Scientist: The site's most distinctive residue is a phenylalanine on a loop of the target, a DUF4369 domain-containing protein from Flavobacteriaceae. Our binder is a nanobody, numbered sequentially along its chain.

Target: MKKAFRSFRFIILIFILVGWPHESIAQNGFQEGYVVTKTNDTLYGVVRDRKLGAFAKLYKKIKFKGKKGKSRYAAKDLIAYKNGDITFEIMKTTRTGQFFNQQLQLSDSGDYEFFKVIHKGNVSYYMLEFEDADSGHIDGNAYFKKENEDILIRINQGVFGLKRKKLARYFSDYPELSQRILNKQLNSPLEIVRFYNTWKIDN

Starting nanobody: QVQLQESGGGLVQAGGSLRLSCAASGNIDSINAMGWYRQAPGKEREFVAAIGWSGSTIYADSVKGRFTISRDNAKNTVYLQMNSLKPEDTAVYYCASLGPKYWGQGTQVTVSS

Modelled complex:
């Protein structure tokens, strides 16, 4: 008994005794992560995501546990947060444009929203998520944003793929990419932004 | 203002298959996801399946493994492939958008034993 799983297993168990109670936190919907406050301070700890639904106003805050205790943050309180592998950035936006060519604009008069970060670069790829109350289905609207512009363009044609003509114009400084988008040679927004961002470094 | 038009319903024997179609038109950029609901006589309308822009899907437990939701982006159409049909699947099947909610007029599916 002792020699097979002796001190080595007890050393691991001592680590568990001293260590962070990760398993109970994960079971409560908390994951390792961080928050970035409005003063640009990064606080590491565990994070639980916001809940959408019938009580969306009451649950539009994330929960955070750090060394100094527990906090609840609304979108207005943060610049960003990470929950496990997923990063969110907060932007204050207002809806602009026509309903079939809608976009979001950064605005001091807008609403704070949590944007899920899919990719960061000279062009970043975000999702603004929703949860359907009846089905529990989570999806959202996809946006591209150029680093030094105040506009997030909507890239999806509802549930039926990409707004290809809009994207071709959006990437007109890279004609080969624009043509590959138009010709349906590229169908992944993640690939599109990766190709553009790689190209943009040298151009 | 989105229009949803279902087709493909009909009469089928138990164990058979049907494929429902839902063509979307109008301001389809306003739709965040699409799905299927059904309503059997004397029962409340219930969720069946949904698909979002990302390609993520969700199914009601009663249809998992038998039904498949898919889409054809070129035709602005969502499909429900229904296999291993049971008499309990008999209902009017409605296409719907999810956020905002728009409804089709429904198509009858009747599964005889």
């Amino acid at each position: 008994m002792k020699k097979a799983f002796r001190s080595f297993r007890f050393i691991i168990l001592i680590f568990i005794l001293v260590g962070w109670p990760h398993e109970s936190i994960a079971q409560n919907g908390f994951q390792e992560g961080y928050v970035v406050t409005k003063t640009n301070d990064t606080l590491y700890g565990v994070v639980r995501d916001r809940k959408l639904g019938a009580f969306a106003k009451l649950y539009k805050k994330i929960k955070f546990k750090g060394k100094k205790g527990k906090s609840r943050y609304a979108a207005k309180d943060l610049i960003a947060y990470k929950n496990g592998d997923i990063t969110f950035e907060i932007m204050k936006t207002t809806r602009t444009g026509q309903f079939f060519n809608q976009q979001l604009q950064l605005s001091d008069s807008g609403d704070y929203e949590f944007f899920k970060v899919i990719h960061k670069g000279n062009v970043s790829y975000y999702m603004l998520e929703f949860e359907d109350a009846d089905s529990g289905h989570i999806d959202g609207n996809a946006y591209f944003k150029k680093e030094n512009e105040d506009i997030l363009i909507r890239i999806n044609q509802g549930v039926f793929g990409l707004k290809r003509k809009k994207l071709a114009r959006y990437f007109s400084d890279y004609p080969e990419l624009s043509q590959r988008i138009l010709n349906k040679q590229l169908n992944s927004p993640l690939e599109i932004v990766r190709f553009y961002n790689t190209w943009k470094i040298d151009n | 203002q989105v229009q949803l038009q279902e087709s493909g319903g009909g009469l089928v024997q138990a164990g058979g298959s049907l494929r429902l179609s839902c063509a979307a038109s109008g301001n389809i950029d306003s739709i965040n996801a699409m799905g299927w609901y059904r309503q059997a006589p004397g029962k409340e309308r219930e969720f069946v399946a949904a698909i979002g822009w990302s390609g993520s899907t969700i199914y009601a437990d009663s249809v998992k493994g038998r039904f498949t939701i898919s889409r054809d982006n070129a035709k602005n159409t969502v499909y429900l492939q229904m296999n291993s049909l049971k008499p309990e699947d008999t209902a009017v099947y409605y296409c719907a958008s999810l956020g905002p909610k728009y409804w089709g007029q429904g198509t009858q599916v009747t599964v005889s034993s």

How do they meet?

Colleague: The target's F160 rests against nanobody framework residues A24, N73, N76 and V78. Nearby, the binder's W53 in CDR2 lies among the target's A142, V159 and P189. Every structure and outcome here is computed, not measured.

Scientist: Each step builds on the best design so far, the reference. Do G52H and I58Y in CDR2 cost us binding?

Colleague: Yes, predicted binding is lost. The binder's G52 sat beside the target's H137, D139 and V159, and I58 lay against H137. Larger rings may crowd that strand, but the variant has no reliable pose to show it.

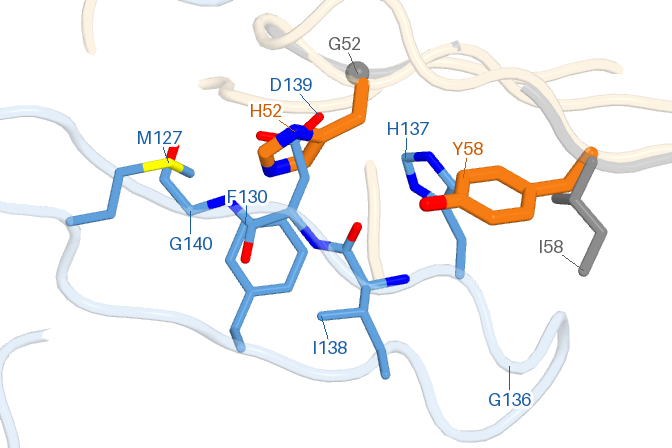
G52H and I58Y overlaid on the reference pose, with old side chains gray, new ones orange and target residues, including H137 and D139, blue. Here and below, any dashes link polar atoms that lie close in one sampled model; the text follows the consensus of the predictions, so the two can differ.

Scientist: Would a variant with I51L, G52D and, in CDR3, L98K be preferred?

Colleague: No, the reference is predicted to bind far better. The binder's I51 only grazed the target, while L98 leaned on the target's D132. The new aspartate might repel the target's D139, though the pose is too uncertain to say.

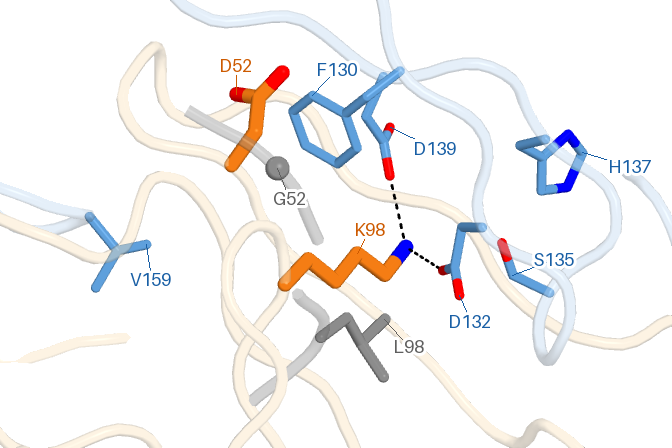
L98K and G52D with target residues D132, H137 and D139.

Scientist: I'm curious whether S56K in CDR2 holds the target more firmly.

Colleague: No, less firmly in the prediction. The serine hydrogen-bonded to the target's H137 and D139, whereas lysine only brushes that strand. The binder's S54 also loses its bonds to D139, so the change seems to unsettle its neighbors here.

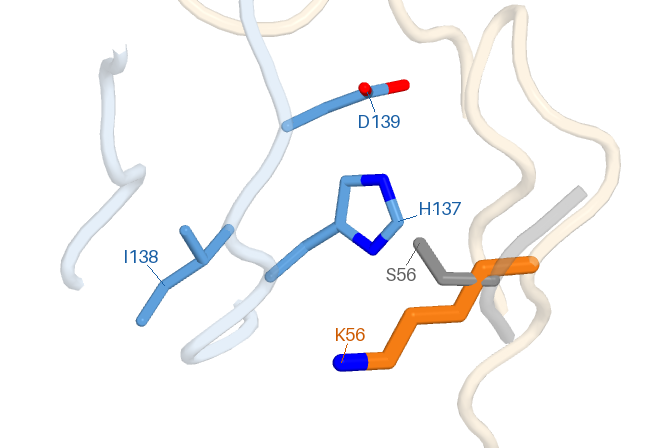
S56K beside target residues H137, I138 and D139.

Scientist: Does I31K in CDR1 cost anything?

Colleague: Yes, a great deal of predicted binding. The isoleucine lay lightly against the target's R154, G158 and V159. No dependable pose emerges, but a positive charge beside that arginine is plausibly unwelcome.

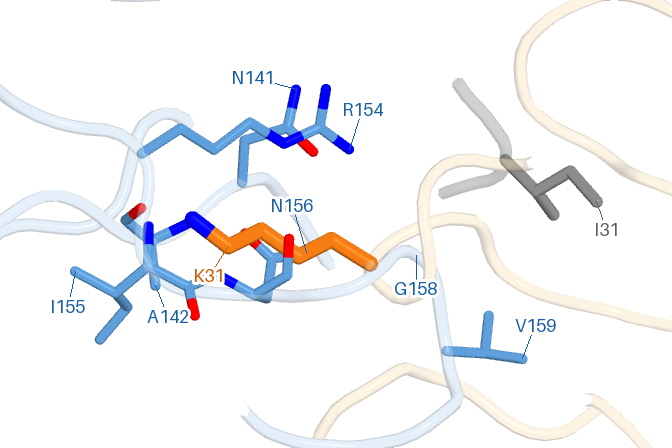
I31K overlaid on the reference pose, near target residues R154, G158 and V159.

Scientist: Would I28A in CDR1, with G52S and L98T, be preferred?

Colleague: No, the reference is expected to bind much better. Shortening I28 and L98 could remove their packing on the target's Q157 and D132, and serine adds bulk where glycine had none. With the pose unresolved, the cause stays open.

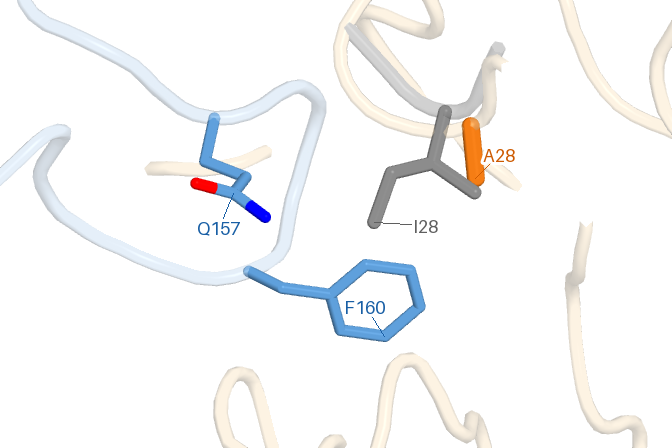
I28A overlaid on the reference pose, near target residues Q157 and F160.

Scientist: Do D29A in CDR1, I51M and S56K together give a firmer hold?

Colleague: Yes, a firmer predicted hold, and all three carry forward. Alanine gives up the salt bridge to the target's K163 but keeps the backbone bond to R154. M51 and K56 make only glancing contact. Elsewhere, the binder's A33 now meets the target's I138, and framework residues Y37 and F47 reach D134. Since S56K hurt alone, its partners or this resettling presumably compensate.

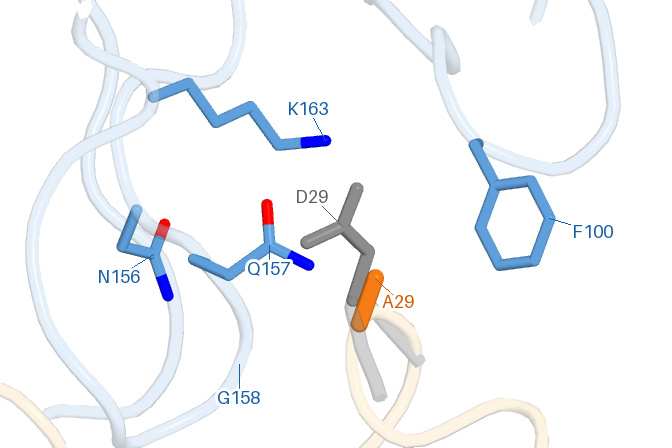
D29A near target residues Q157, G158 and K163.

Scientist: Is there a cost to N27M in CDR1, S54H and L98M?

Colleague: Yes, predicted binding drops sharply. In the reference, N27 touches the target's F99, S54 hydrogen-bonds to D139, and L98 rests on F130. Histidine may be too large for the serine's place, but no trustworthy pose separates the substitutions.

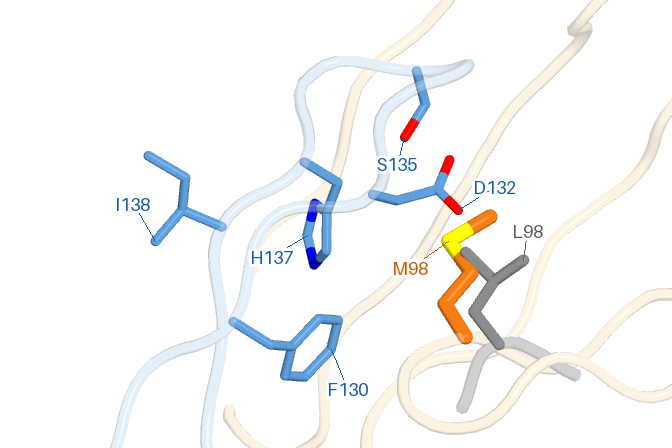
L98M near target residues F130 and D132.

Scientist: Would S30R and N32D in CDR1, plus W53Y, be preferred?

Colleague: No, the reference is far better in the model. The nanobody docks differently. Tyrosine leaves the tryptophan's largely hydrophobic patch for the target's N101, K163 and K166. D32 trades the target's F130 and N141 for salt bridges with R154 and K163, while R30 lands near the like-charged R95 of the target. The new salt bridges apparently cannot replace the original fit.

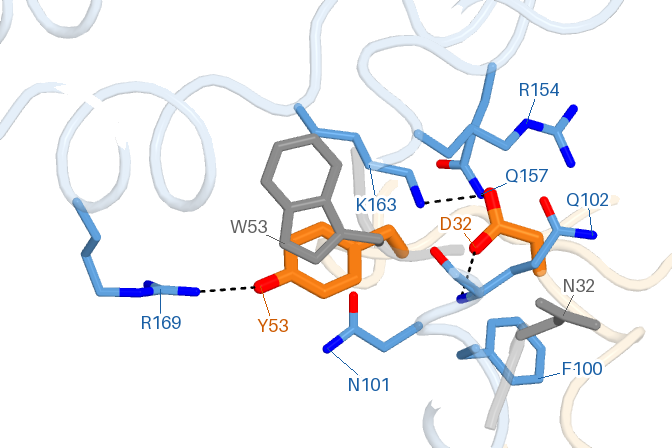
W53Y and N32D with target residues N101, R154, Q157 and K163.

Scientist: I wonder whether A29E with S54T binds more firmly.

Colleague: Yes, more firmly by prediction, so both stay. Glutamate keeps the backbone bond to the target's R154, hydrogen-bonds to the backbone of N101 and Q102, and lies against R154 and K163. An acid should suit those basic neighbors. T54 has no steady contact here, whereas serine bonded to the target's D139. That hints at E29, though neither substitution is isolated.

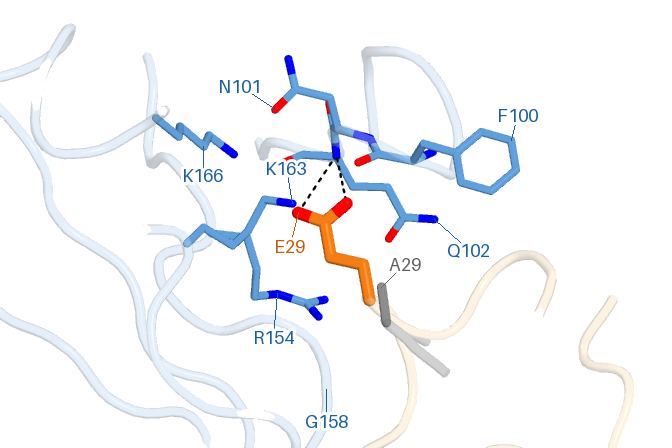
A29E among target residues N101, Q102, R154 and K163.

Scientist: Do G52M and, in CDR3, P100G cost us binding?

Colleague: Yes, the computed loss is large. Methionine presses on the target's D139, and G100 grazes D132, where proline made no lasting contact. The binder's N32 and A33 lose their packing on the target's F130 and I138. Bulk at 52 may displace them, or losing proline may loosen CDR3.

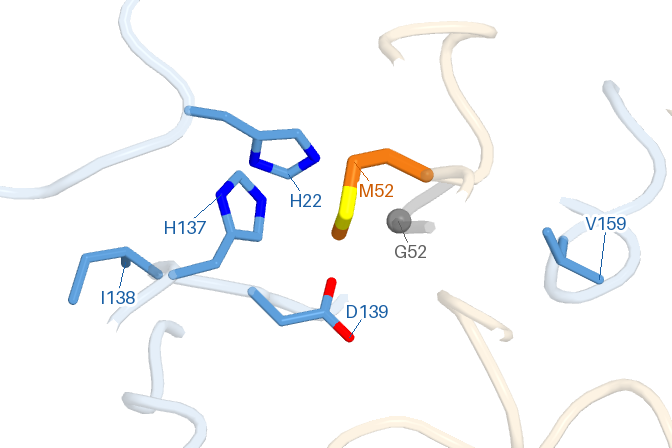
G52M near target residues H137, I138 and D139.

Scientist: Would I58S alone be preferred?

Colleague: Yes, it is predicted to bind better and becomes the reference. Isoleucine lay against the target's S135 and I138, while serine hydrogen-bonds to H137. The binder's A50 also settles on H137, and I31 and N32 gain bonds to the target's R154, although I28 loses packing. A small hydroxyl group seems to let CDR2 seat better.

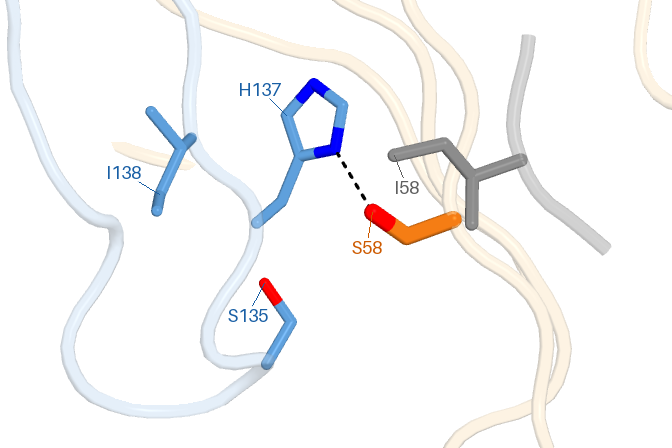
I58S beside target residues S135, H137 and I138.

Scientist: Do N27S and S58H leave the target more firmly bound?

Colleague: No, much less firmly in the model. S27 gives up asparagine's packing on the target's F100. H58 still touches the target's H137, but its hydrogen bond goes to the backbone of S135 instead. The binder's E29 also loses its backbone bond to the target's G158. Either substitution could be responsible.

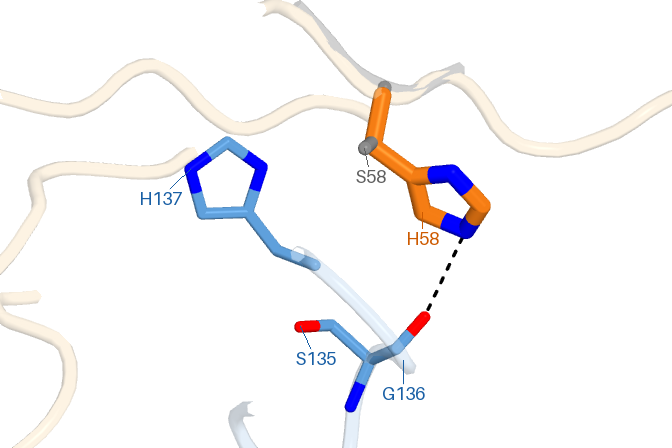
S58H near target residues S135, G136 and H137.

Scientist: Do I28R, S30Y and S58Q cost anything?

Colleague: Yes, predicted binding falls steeply. R28, like isoleucine, hardly engages the target. Y30 bonds to the target's Q102 rather than resting on F100, and Q58 bonds to the backbone of S135 and H137. Meanwhile, backbone bonds from the binder's E29, I31 and G52 disappear, suggesting that both loops sit less well.

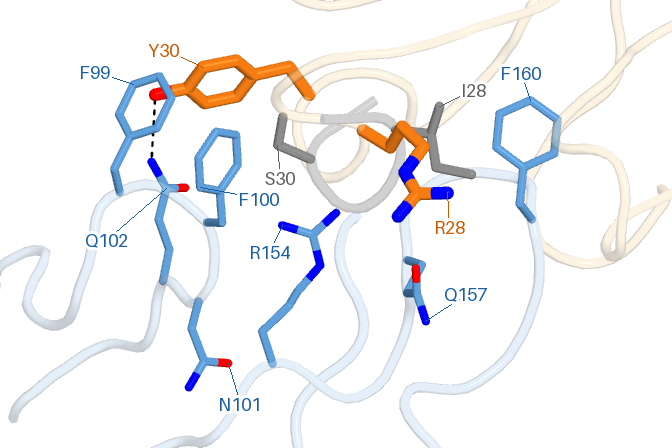
S30Y and I28R near target residues F100, Q102 and Q157.

Scientist: Would I31L with K101N in CDR3 be preferred?

Colleague: No, the reference is expected to bind far better. Asparagine loses lysine's salt bridge to the target's D134. With leucine, the backbone bond at 31 moves from the target's R154 to V159, and the binder's G52 and W53 lose backbone bonds to H137 and D139. Both the missing charge and the altered shape could matter.

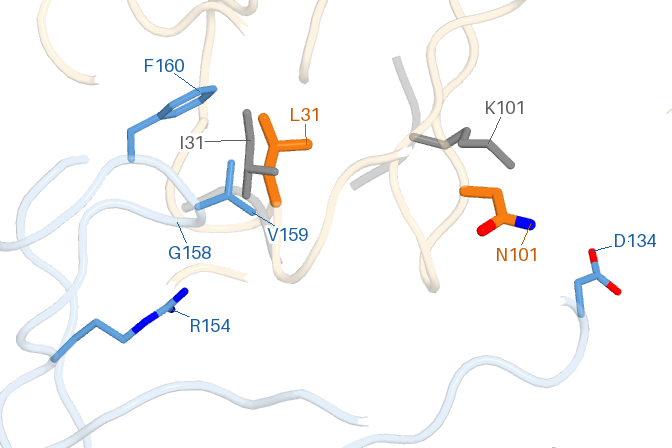
I31L and K101N with target residues D134, R154 and V159.

Scientist: I'm curious whether K56V, S58N and L98V tighten the hold.

Colleague: No, the predicted hold is weaker. V56 is as marginal as the lysine, and V98 still meets the target's D132. N58 bonds to the backbone of the target's S135 instead of to H137, as histidine did. That switch is a plausible cause, but it isn't isolated.

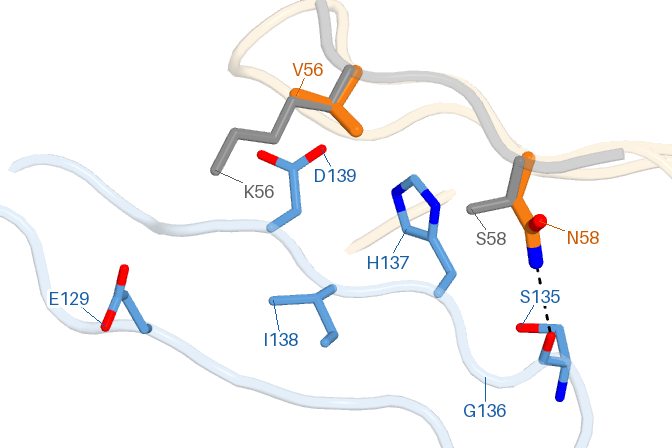
S58N and K56V beside target residues S135, H137 and D139.

Scientist: Which design comes out best overall?

Colleague: The one from the I58S step, carrying D29E, I51M, S54T, S56K and I58S. It is predicted to bind far better than the start, with a confidently modelled interface.

Final nanobody: QVQLQESGGGLVQAGGSLRLSCAASGNIESINAMGWYRQAPGKEREFVAAMGWTGKTSYADSVKGRFTISRDNAKNTVYLQMNSLKPEDTAVYYCASLGPKYWGQGTQVTVSS

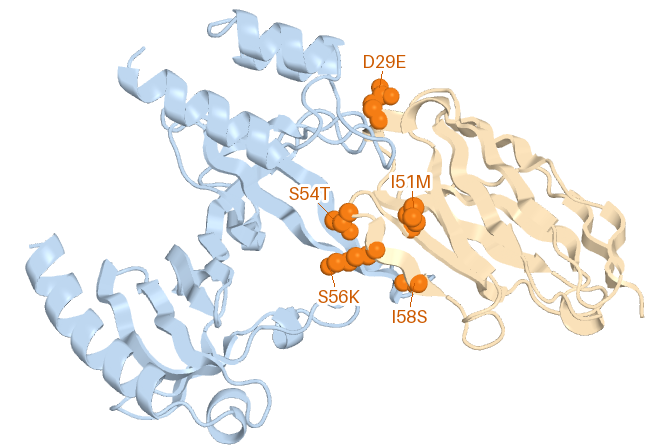
The final complex, with the target pale blue, the binder pale orange and side chains that differ from the start as orange spheres.

Scientist: So what does this target want from a binder?

Colleague: The predictions favor a framework cradle for the target's F160, formed by A24, N73, N76 and V78, and a large aromatic, W53, against the target's M127, A142, V159 and P189. Along the target's H137 to D139 strand, they favor small binder residues: G52 bonding through its backbone, T54 bonding to D139 in the final model, and S58 bonding to H137.

In CDR1, they favor an acidic E29 by the target's K163, I31 with its backbone bonded to R154, and a polar N32 bonding to N141 and R154. In CDR3, they favor a hydrophobic L98 against the target's D132 and a positive K101 paired with D134.

They disfavor lysine at binder position 31, any side chain tried at 52, and replacing S58 with something larger, although the last two rest mainly on combined substitutions. New contacts seem to be a poor trade when CDR1 and CDR2 lose their backbone hydrogen bonds in exchange.